How does a protein grip a surface where acidic side chains, an arginine, several histidines and a hydrophobic loop all lie close together? It has to accommodate the charges while covering the nonpolar parts. That is the problem posed by this site on a CHRD domain-containing protein from Lotharella globosa.

The target sequence, which may be one domain of the protein, is: MKLVASILLTATVASAAWARETSSMEARVGENPFPATPRCFEALSTPEQEVTVENGTNVILEVDSNGQSVGRLNFEPGLRSAFFGMRLINLVGNVDRIHIHCNASGFAGALAVDVVSAMETATIPLSQLSDQQNGQITGTITNKNIVTGNACADLGIINIAGLKSAALKGLLYFNVHTDVFPSGELRGQIYASNDACVQQNQ

Our starting binder is a nanobody: QVQLQESGGGLVQAGGSLRLSCAVSGITFSGYNMYWYRQAPGKQRELVAIITISGKEHYADSAKGRFTISRDNTKNTVYLQMDNLKPEDTAVYYCNALSEYDRYWGQGTQVTVSS

Here is the predicted structure of the unmutated complex.
């Protein structure tokens, strides 16, 4: 009993050493000792999160709207693309742009993704969304949809992998722009969510 | 240098009318949505009316049916016609310009409605 237990303890120490030498194989075959980073993200976008710029300073934008959006941003494991889905309700203005911007909460950020340019489905035309109508959009973002040559590129947001890295750091937000609120009617910071991976827009 | 200058405020009896104006310089006026806000003593500033670049109008519930916003892009001026004024309309009225990128405020004009 003690000799078998001592052999098992020696085997577990040897397994730790073996895991260091064979980590690429055992991690792939059996059990992953280093869990992958989250691939699924969500945002609740509200008027209260909006900011604008006055004389180079970020300030609160008082948006008189009861609008809301739930958004998802889910990265394909190979980081070749990201799926997005958004539900939008109770907007005051008609939607003319939907963006992902790069910056922390409370700061206006540069354009990282033109979400409309990556849109594949919409329940109604974006220009017809209003207080009385709800809408859903979905689509797929690839490297071609990522805007480069601005402050977002300086954060490494030049491909899907960089976009995911920024999402993990809390440096991305959805922004719904309307004709009534051109700097944004709805803003939602994007954060990791386990529920986002299991939910679908149906 | 950007300037938003409100005018047309003053003292008026209940039931009366006033027309506020806001003259704008230092920006491309036609590229901005224009807003009127007001702030009564001891209250938070509240939206009154909006006119978009395309001329679409939006009103707070307290203003609907009594106030009319308009703009004249040739004069770089936004207006607020206030009819059937009530004592609760007493406030400082502020002009505001908003684009996708930035926002500017005027200094305000006092409106006082006597009962």
């Amino acid at each position: 009993m003690k000799l078998v237990a001592s052999i098992l303890l020696t085997a577990t120490v040897a397994s730790a050493a073996w895991a260091r030498e064979t980590s690429s194989m055992e991690a792939r075959v059996g059990e992953n000792p280093f869990p992958a980073t989250p691939r699924c993200f969500e945002a609740l976008s509200t008027p209260e999160q909006e900011v604008t710029v006055e004389n180079g300073t970020n300030v609160i934008l008082e948006v008189d709207s009861n609008g809301q959006s739930v958004g998802r941003l889910n990265f394909e494991p190979g980081l070749r693309s990201a799926f997005f889905g958004m539900r939008l309700i109770n907007l005051v203005g008609n939607v003319d742009r939907i963006h992902i911007h790069c910056n922390a909460s409370g700061f206006a950020g540069a354009l990282a993704v033109d979400v409309v340019s990556a849109m594949e489905t919409a329940t109604i035309p974006l220009s017809q969304l209003s207080d009385q109508q709800n809408g859903q959009i979905t689509g797929t973002i690839t490297n071609k949809n990522i805007v480069t040559g601005n402050a977002c590129a300086d954060l490494g947001i030049i491909n899907i992998a960089g976009l995911k890295s920024a999402a993990l750091k809390g440096l991305l937000y959805f922004n719904v722009h309307t004709d009534v609120f051109p700097s944004g009617e709805l803003r939602g910071q994007i954060y990791a969510s386990n529920d986002a991976c299991v939910q679908q827009n149906q | 240098q950007v300037q938003l200058q409100e005018s047309g405020g003053g003292l008026v009896q209940a039931g009366g009318s006033l027309r506020l104006s806001c003259a704008v310089s230092g920006i491309t006026f036609s590229g901005y949505n224009m807003y009127w806000y007001r702030q009564a003593p001891g209250k938070q500033r509240e939206l009154v009316a909006i006119i978009t670049i395309s001329g679409k109008e939006h009103y707070a519930d307290s203003a609907k049916g009594r106030f009319t916003i308009s703009r004249d892009n040739t004069k770089n001026t936004v207006y607020l016609q206030m009819d059937n004024l009530k004592p609760e309309d007493t406030a400082v009225y502020y002009c505001n310009a908003l684009s996708e990128y930035d926002r500017y405020w005027g200094q305000g004009t006092q409106v006082t409605v006597s009962s």

Numbering runs sequentially along each chain, without an antibody scheme. Every structure here is computed, and every verdict on binding comes from a prediction, not a measurement. Each step makes substitutions in the template, the best design so far, and is compared with it.

## Step 1: Positions 99 and 103

We begin with Ser99→Asn and Arg103→Leu, and the modelled interface deteriorates sharply. In the template, CDR3's Arg103 forms salt bridges with target Glu54 and Glu62, while Ser99 only grazes target Pro182 and Ser183. Leucine cannot pair with acids, a plausible cost, but the variant has no reliable pose to inspect.

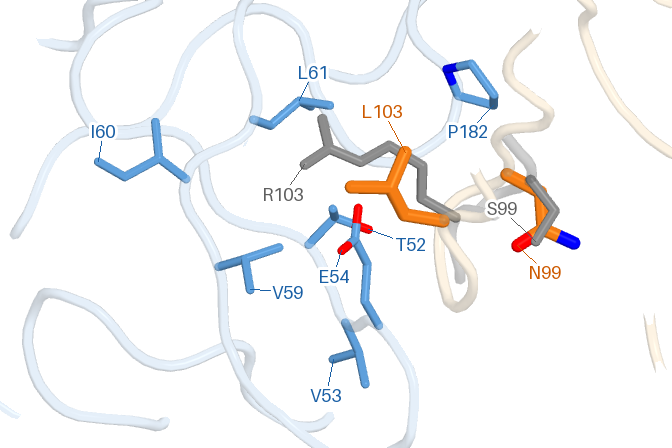
Arg103→Leu and Ser99→Asn laid onto the template's pose near target Glu54, Leu61 and Pro182, with old side chains gray, new ones orange and target residues blue. In every panel, a dashed line is a polar contact in that particular model; the text goes by what most predictions agree on, which may be fewer bonds.

## Step 2: Positions 98 and 99

Leu98→Phe with Ser99→Asn is computed to be strongly unfavorable. CDR3's Leu98 normally rests against target Leu61 and Pro182. An aromatic ring might crowd that space, though the variant's placement is uncertain and the asparagine could equally be responsible.

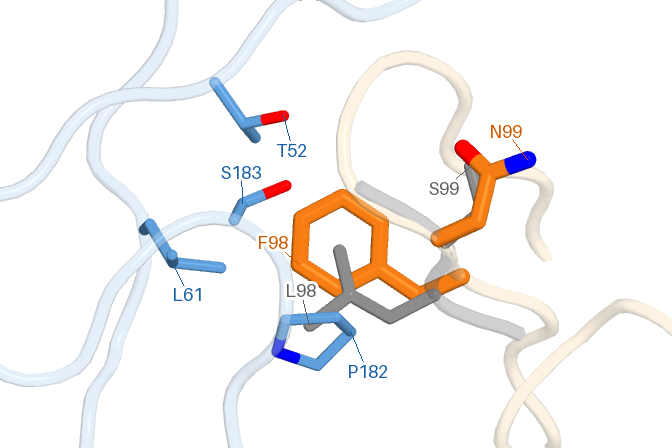
Leu98→Phe and Ser99→Asn, with target Leu61, Pro182 and Ser183.

## Step 3: Positions 101 and 104

For Tyr101→Phe and Tyr104→Leu, the predicted effect is strongly negative. These CDR3 tyrosines make only glancing contact, the first with target Thr52 and Val53, the second with target Asn55. Such light contacts do not explain why the model can no longer settle on a pose.

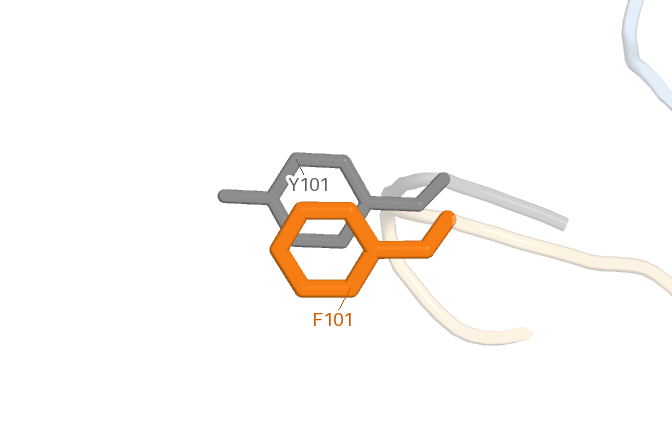
Tyr101→Phe, with no target residue close enough to draw.

## Step 4: Positions 98 and 99

With Leu98→Ile and Ser99→Asp, the modelled interface deteriorates severely. No dependable pose emerges. Isoleucine branches nearer the backbone than leucine, and aspartate adds charge beside target Pro182; either might disturb the fit of CDR3.

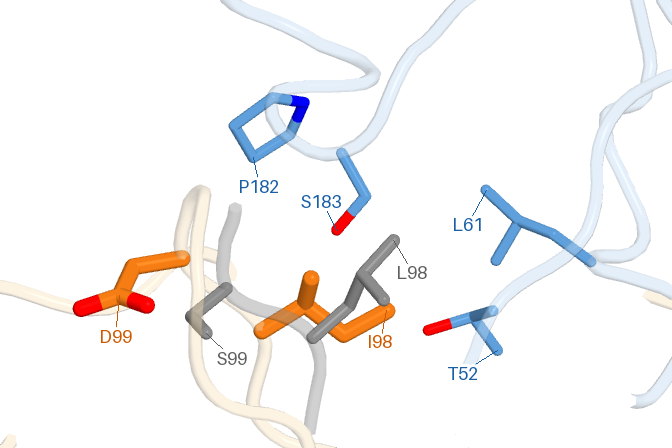
Leu98→Ile and Ser99→Asp, with target Leu61, Pro182 and Ser183.

## Step 5: Positions 58 and 103

Next come His58→Val and Arg103→Tyr, computed to be highly unfavorable. The pair shortens the CDR2 side chain touching target Val92 and removes the charge facing target Glu54 and Glu62. With the binding position unresolved, we cannot apportion the loss.

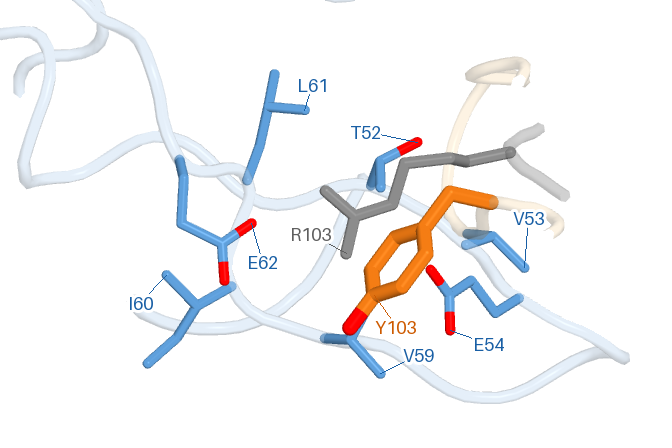
Arg103→Tyr laid onto the template's pose, near target Glu54, Leu61 and Glu62.

## Step 6: Positions 35 and 104

With Tyr35→Gln and Tyr104→Trp, the modelled interface improves. In CDR1, Tyr35 gives up its hydrogen bond to the backbone of target Val180, and glutamine finds no lasting contact. Trp104, like its predecessor, just brushes target Asn55.

The gains come in CDR2: Ile50 reaches target Phe181, Lys56 meets target Val180, and His58 hydrogen-bonds to target Asp64. Perhaps the binder settles differently, but neither substitution can be credited alone. Both enter the template.

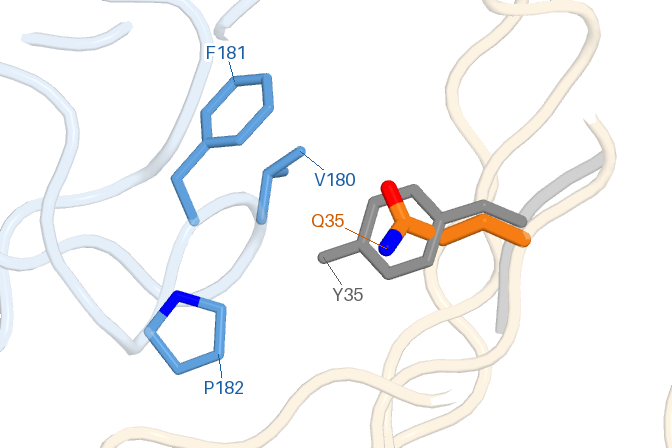
Tyr35→Gln, with target Val180, Phe181 and Pro182.

## Step 7: Positions 56 and 102

Lys56→Glu and Asp102→Leu have a large negative predicted effect. Lys56 forms a salt bridge with target Asp179, whereas glutamate puts like charges together, a likely penalty. Binder His58 also loses target Asp64 and Val92. New contacts from CDR3's Leu102 to target Val53, and Glu100 to target His177, apparently cannot compensate.

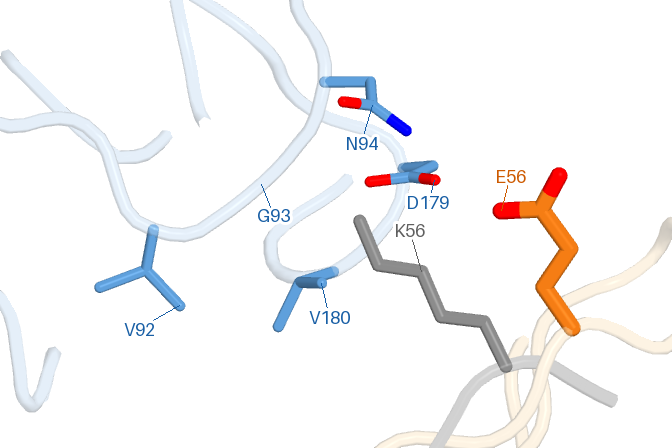
Lys56→Glu, with target Val92, Asp179 and Val180.

## Step 8: Positions 50 and 100

The pair Ile50→Val and Glu100→Tyr is computed to be favorable. Glu100's salt bridge to target Arg97 goes, but tyrosine lies against target Arg97, His99 and His177 and hydrogen-bonds to His99. A ring with a hydroxyl plausibly suits these flat, polar side chains.

The smaller Val50 keeps target Val180 and releases Phe181, which the binder's framework Leu47 now touches. Binder Arg103 loses some contact but retains its salt bridges. We carry both substitutions forward, without knowing their separate contributions.

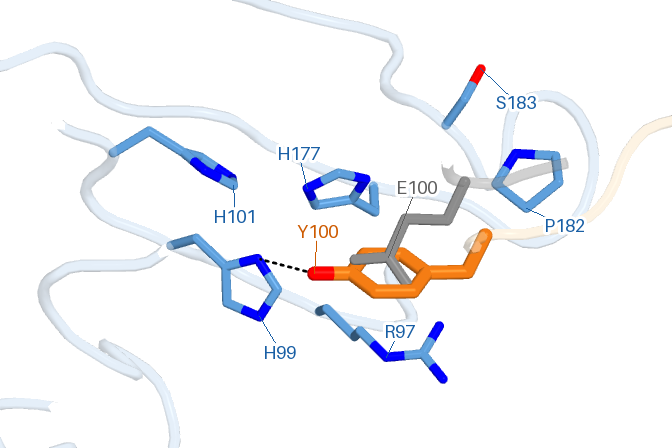
Glu100→Tyr, with target Arg97, His99, His101 and His177.

## Step 9: Positions 98 and 99

Under Leu98→Ser and Ser99→Phe, the modelled interface deteriorates greatly. Serine offers little to replace leucine's nonpolar contact with target Pro182, and phenylalanine adds bulk next door. Both are only possible explanations, since the model cannot place this variant reliably.

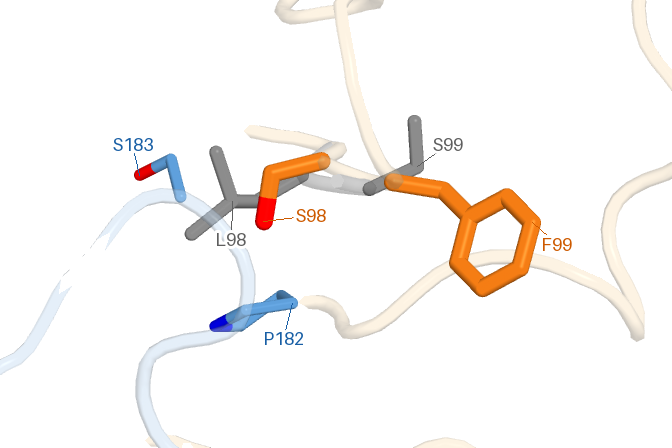
Leu98→Ser and Ser99→Phe laid onto the template's pose, near target Pro182 and Ser183.

## Step 10: Positions 33 and 56

The predicted effect of Asn33→Arg with Lys56→Asp is heavily negative. CDR1's Asn33 hydrogen-bonds to the backbone of target Asp179 and Val180; arginine merely skims target Pro182. Asp56 loses the salt bridge and has no stable partner.

The binder shifts, gaining bonds through CDR3 while framework Tyr37 and Arg45 let go of target Glu62. The original pair may help fix its orientation.

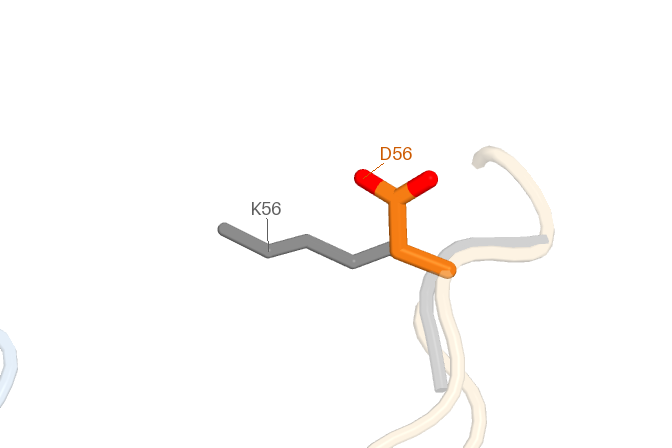
Lys56→Asp, with the old binder laid onto the new pose and no target residue close enough to draw.

## Step 11: Positions 99 and 103

Ser99→Gln and Arg103→His are computed to be very unfavorable. Gln99 makes no persistent contact. His103 hydrogen-bonds to target Thr52, but the salt bridges to target Glu54 and Glu62 disappear, and binder Tyr37 also loses Glu62. Shorter and usually neutral, histidine seems a poor stand-in between these acids.

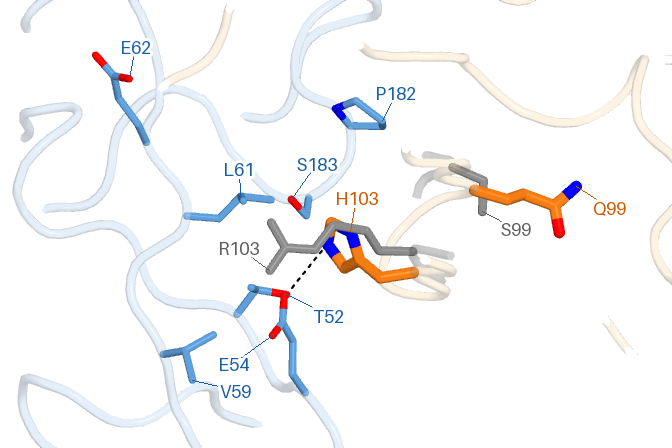
Arg103→His and Ser99→Gln, with target Thr52, Glu54, Glu62 and Pro182.

## Step 12: Positions 52 and 98

When we make Thr52→Asn and Leu98→Ile in the binder, the modelled interface deteriorates substantially. CDR2's position 52 leaves target Val180 for a faint contact with target Asp96, and position 98 trades target Pro182 for Ser183. The pose moves, and binder Asn33 loses its bonds to the target backbone. The nonpolar contacts on this loop may help keep the binder aligned.

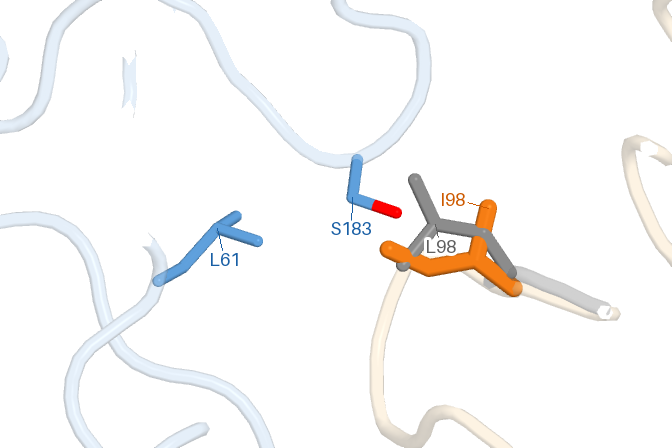
Leu98→Ile, with the old binder laid onto the new pose, near target Leu61 and Ser183.

## Step 13: Positions 56 and 100

Lys56→Ile plus Tyr100→Gln has a strongly negative predicted effect. Isoleucine scarcely reaches target Asp179 and cannot form the salt bridge. Glutamine hydrogen-bonds to target Arg97 and touches Pro182, but abandons both histidines. Binder Arg103 gains contacts, evidently too little to offset the losses.

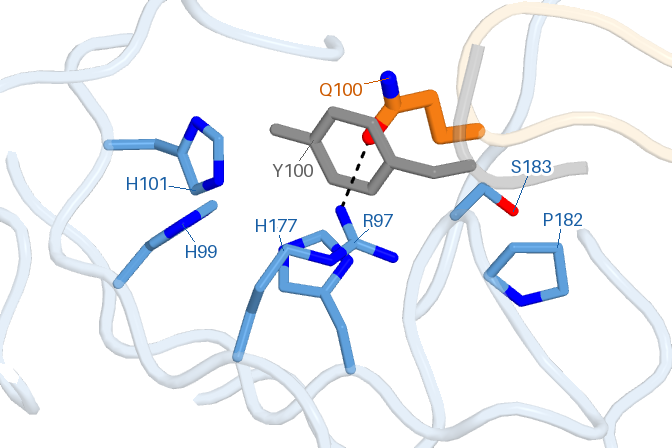
Tyr100→Gln, with target Arg97, His99, His177 and Pro182.

## Step 14: Positions 50 and 99

Val50→Ile and Ser99→Ala are computed to be markedly unfavorable. Ile50 regains target Phe181 as binder Leu47 loses it, and Ala99 makes a backbone hydrogen bond to target Ser183. These modest changes do not explain so large a drop, especially as earlier templates carried Ile50.

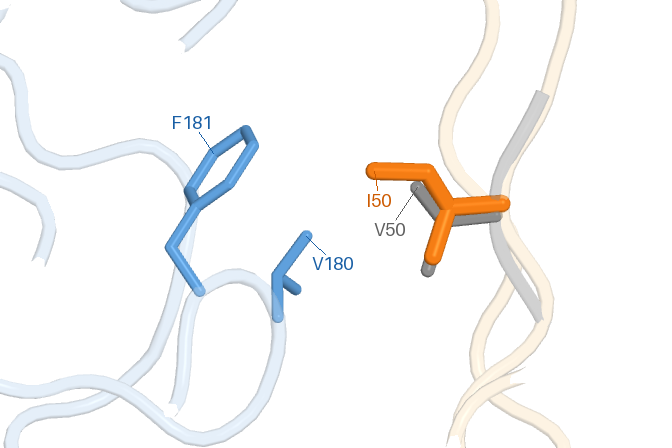
Val50→Ile, with target Val180 and Phe181.

## Step 15: Positions 99 and 103

Given Ser99→Thr and Arg103→Glu, the modelled interface deteriorates steeply. In the template's pose, glutamate would face target Glu54 and Glu62. Repulsion is a reasonable inference, though no trustworthy pose shows it, and threonine adds a branch near target Pro182.

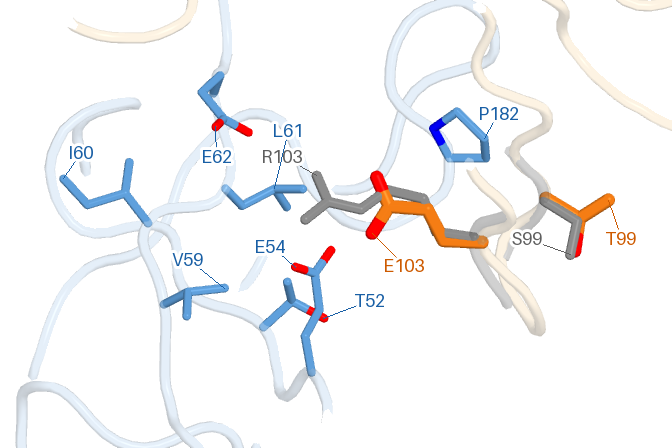
Arg103→Glu and Ser99→Thr laid onto the template's pose, near target Glu54, Glu62 and Pro182.

## Step 16: Positions 99 and 100

For Ser99→Asn with Tyr100→Met, the predicted effect is large and negative. Asn99 keeps serine's light contacts. Methionine still touches target Arg97 but loses His99, His177 and the hydrogen bond. That points toward the missing tyrosine, without clearing the asparagine.

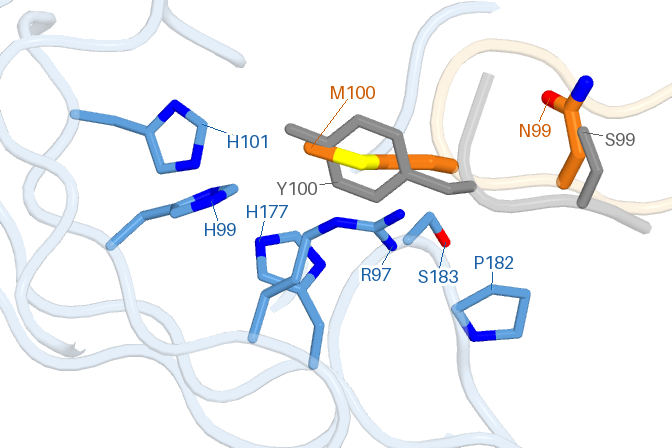
Tyr100→Met and Ser99→Asn, with target Arg97, His99, His177 and Ser183.

## Step 17: Positions 50 and 56

Val50→Tyr alongside Lys56→Thr is computed to be deeply unfavorable. Tyrosine may be too bulky beside target Val180, and threonine has no charge to offer target Asp179. The variant's position is too uncertain to check either idea.

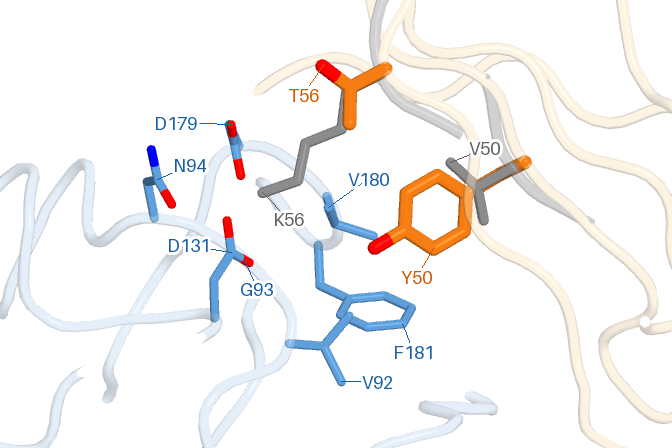
Lys56→Thr and Val50→Tyr laid onto the template's pose, near target Asp179, Val180 and Phe181.

## Step 18: Positions 56 and 100

With Lys56→Ile and Tyr100→Phe, the modelled interface deteriorates drastically, leaving no credible pose. Phenylalanine keeps the ring but lacks the hydroxyl available to bond with target His99. Because the charge facing target Asp179 also goes, we cannot tell what that hydroxyl alone is worth.

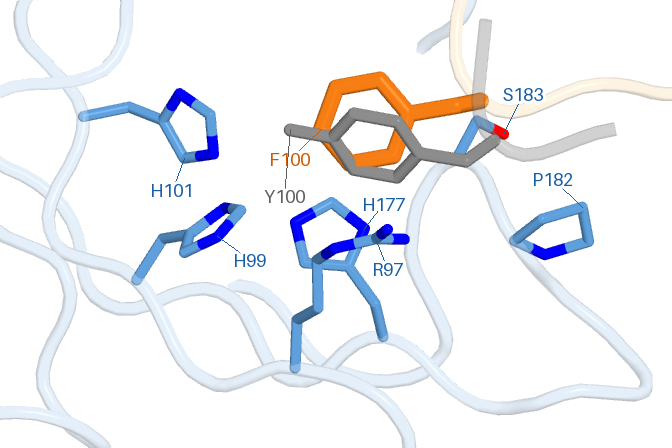
Tyr100→Phe, with target Arg97, His99 and His177.

## What this target wants

The best design is the template from step 8, carrying Tyr35→Gln, Ile50→Val, Glu100→Tyr and Tyr104→Trp. Its predicted interface is far better than the starting one, and is modelled with moderate confidence.

Its sequence is: QVQLQESGGGLVQAGGSLRLSCAVSGITFSGYNMQWYRQAPGKQRELVAVITISGKEHYADSAKGRFTISRDNTKNTVYLQMDNLKPEDTAVYYCNALSYYDRWWGQGTQVTVSS

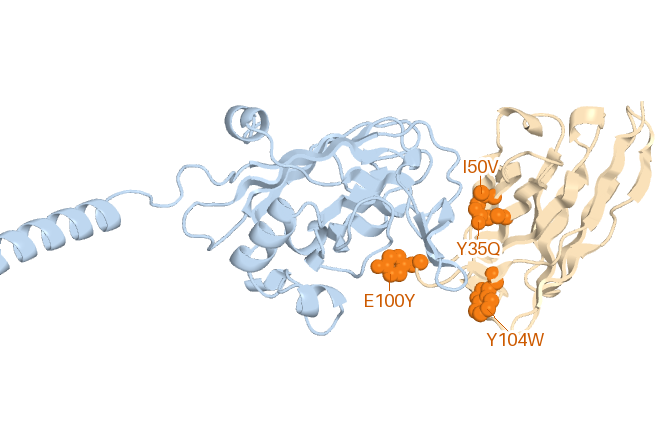
The final complex, with the target pale blue, the binder pale orange and side chains that differ from the start as orange spheres.

Substitutions always come in pairs here, so preferences at single positions remain inferences. The predictions favor long, positive side chains opposite the target's acids: binder Lys56 for Asp179, and Arg103 for Glu54 and Glu62. They favor tyrosine at binder position 100, against target Arg97, His99 and His177.

Along the target's hydrophobic loop, they favor compact contacts: binder Val50 and Thr52 against Val180, Leu98 against Pro182, and Asn33 bonding to the backbone. Binder His58 adds hydrogen bonds to target Asp64, and the framework contributes too, with Tyr37 and Arg45 at target Glu62, Leu47 at Asp64 and Phe181, and Trp105 at Glu54.

The predictions argue against removing or reversing the charge at binder positions 56 and 103, or replacing Leu98 or Tyr100. They also favor leaving Ser99 alone: although its contacts are light, every pair that changes it is computed to be far less favorable.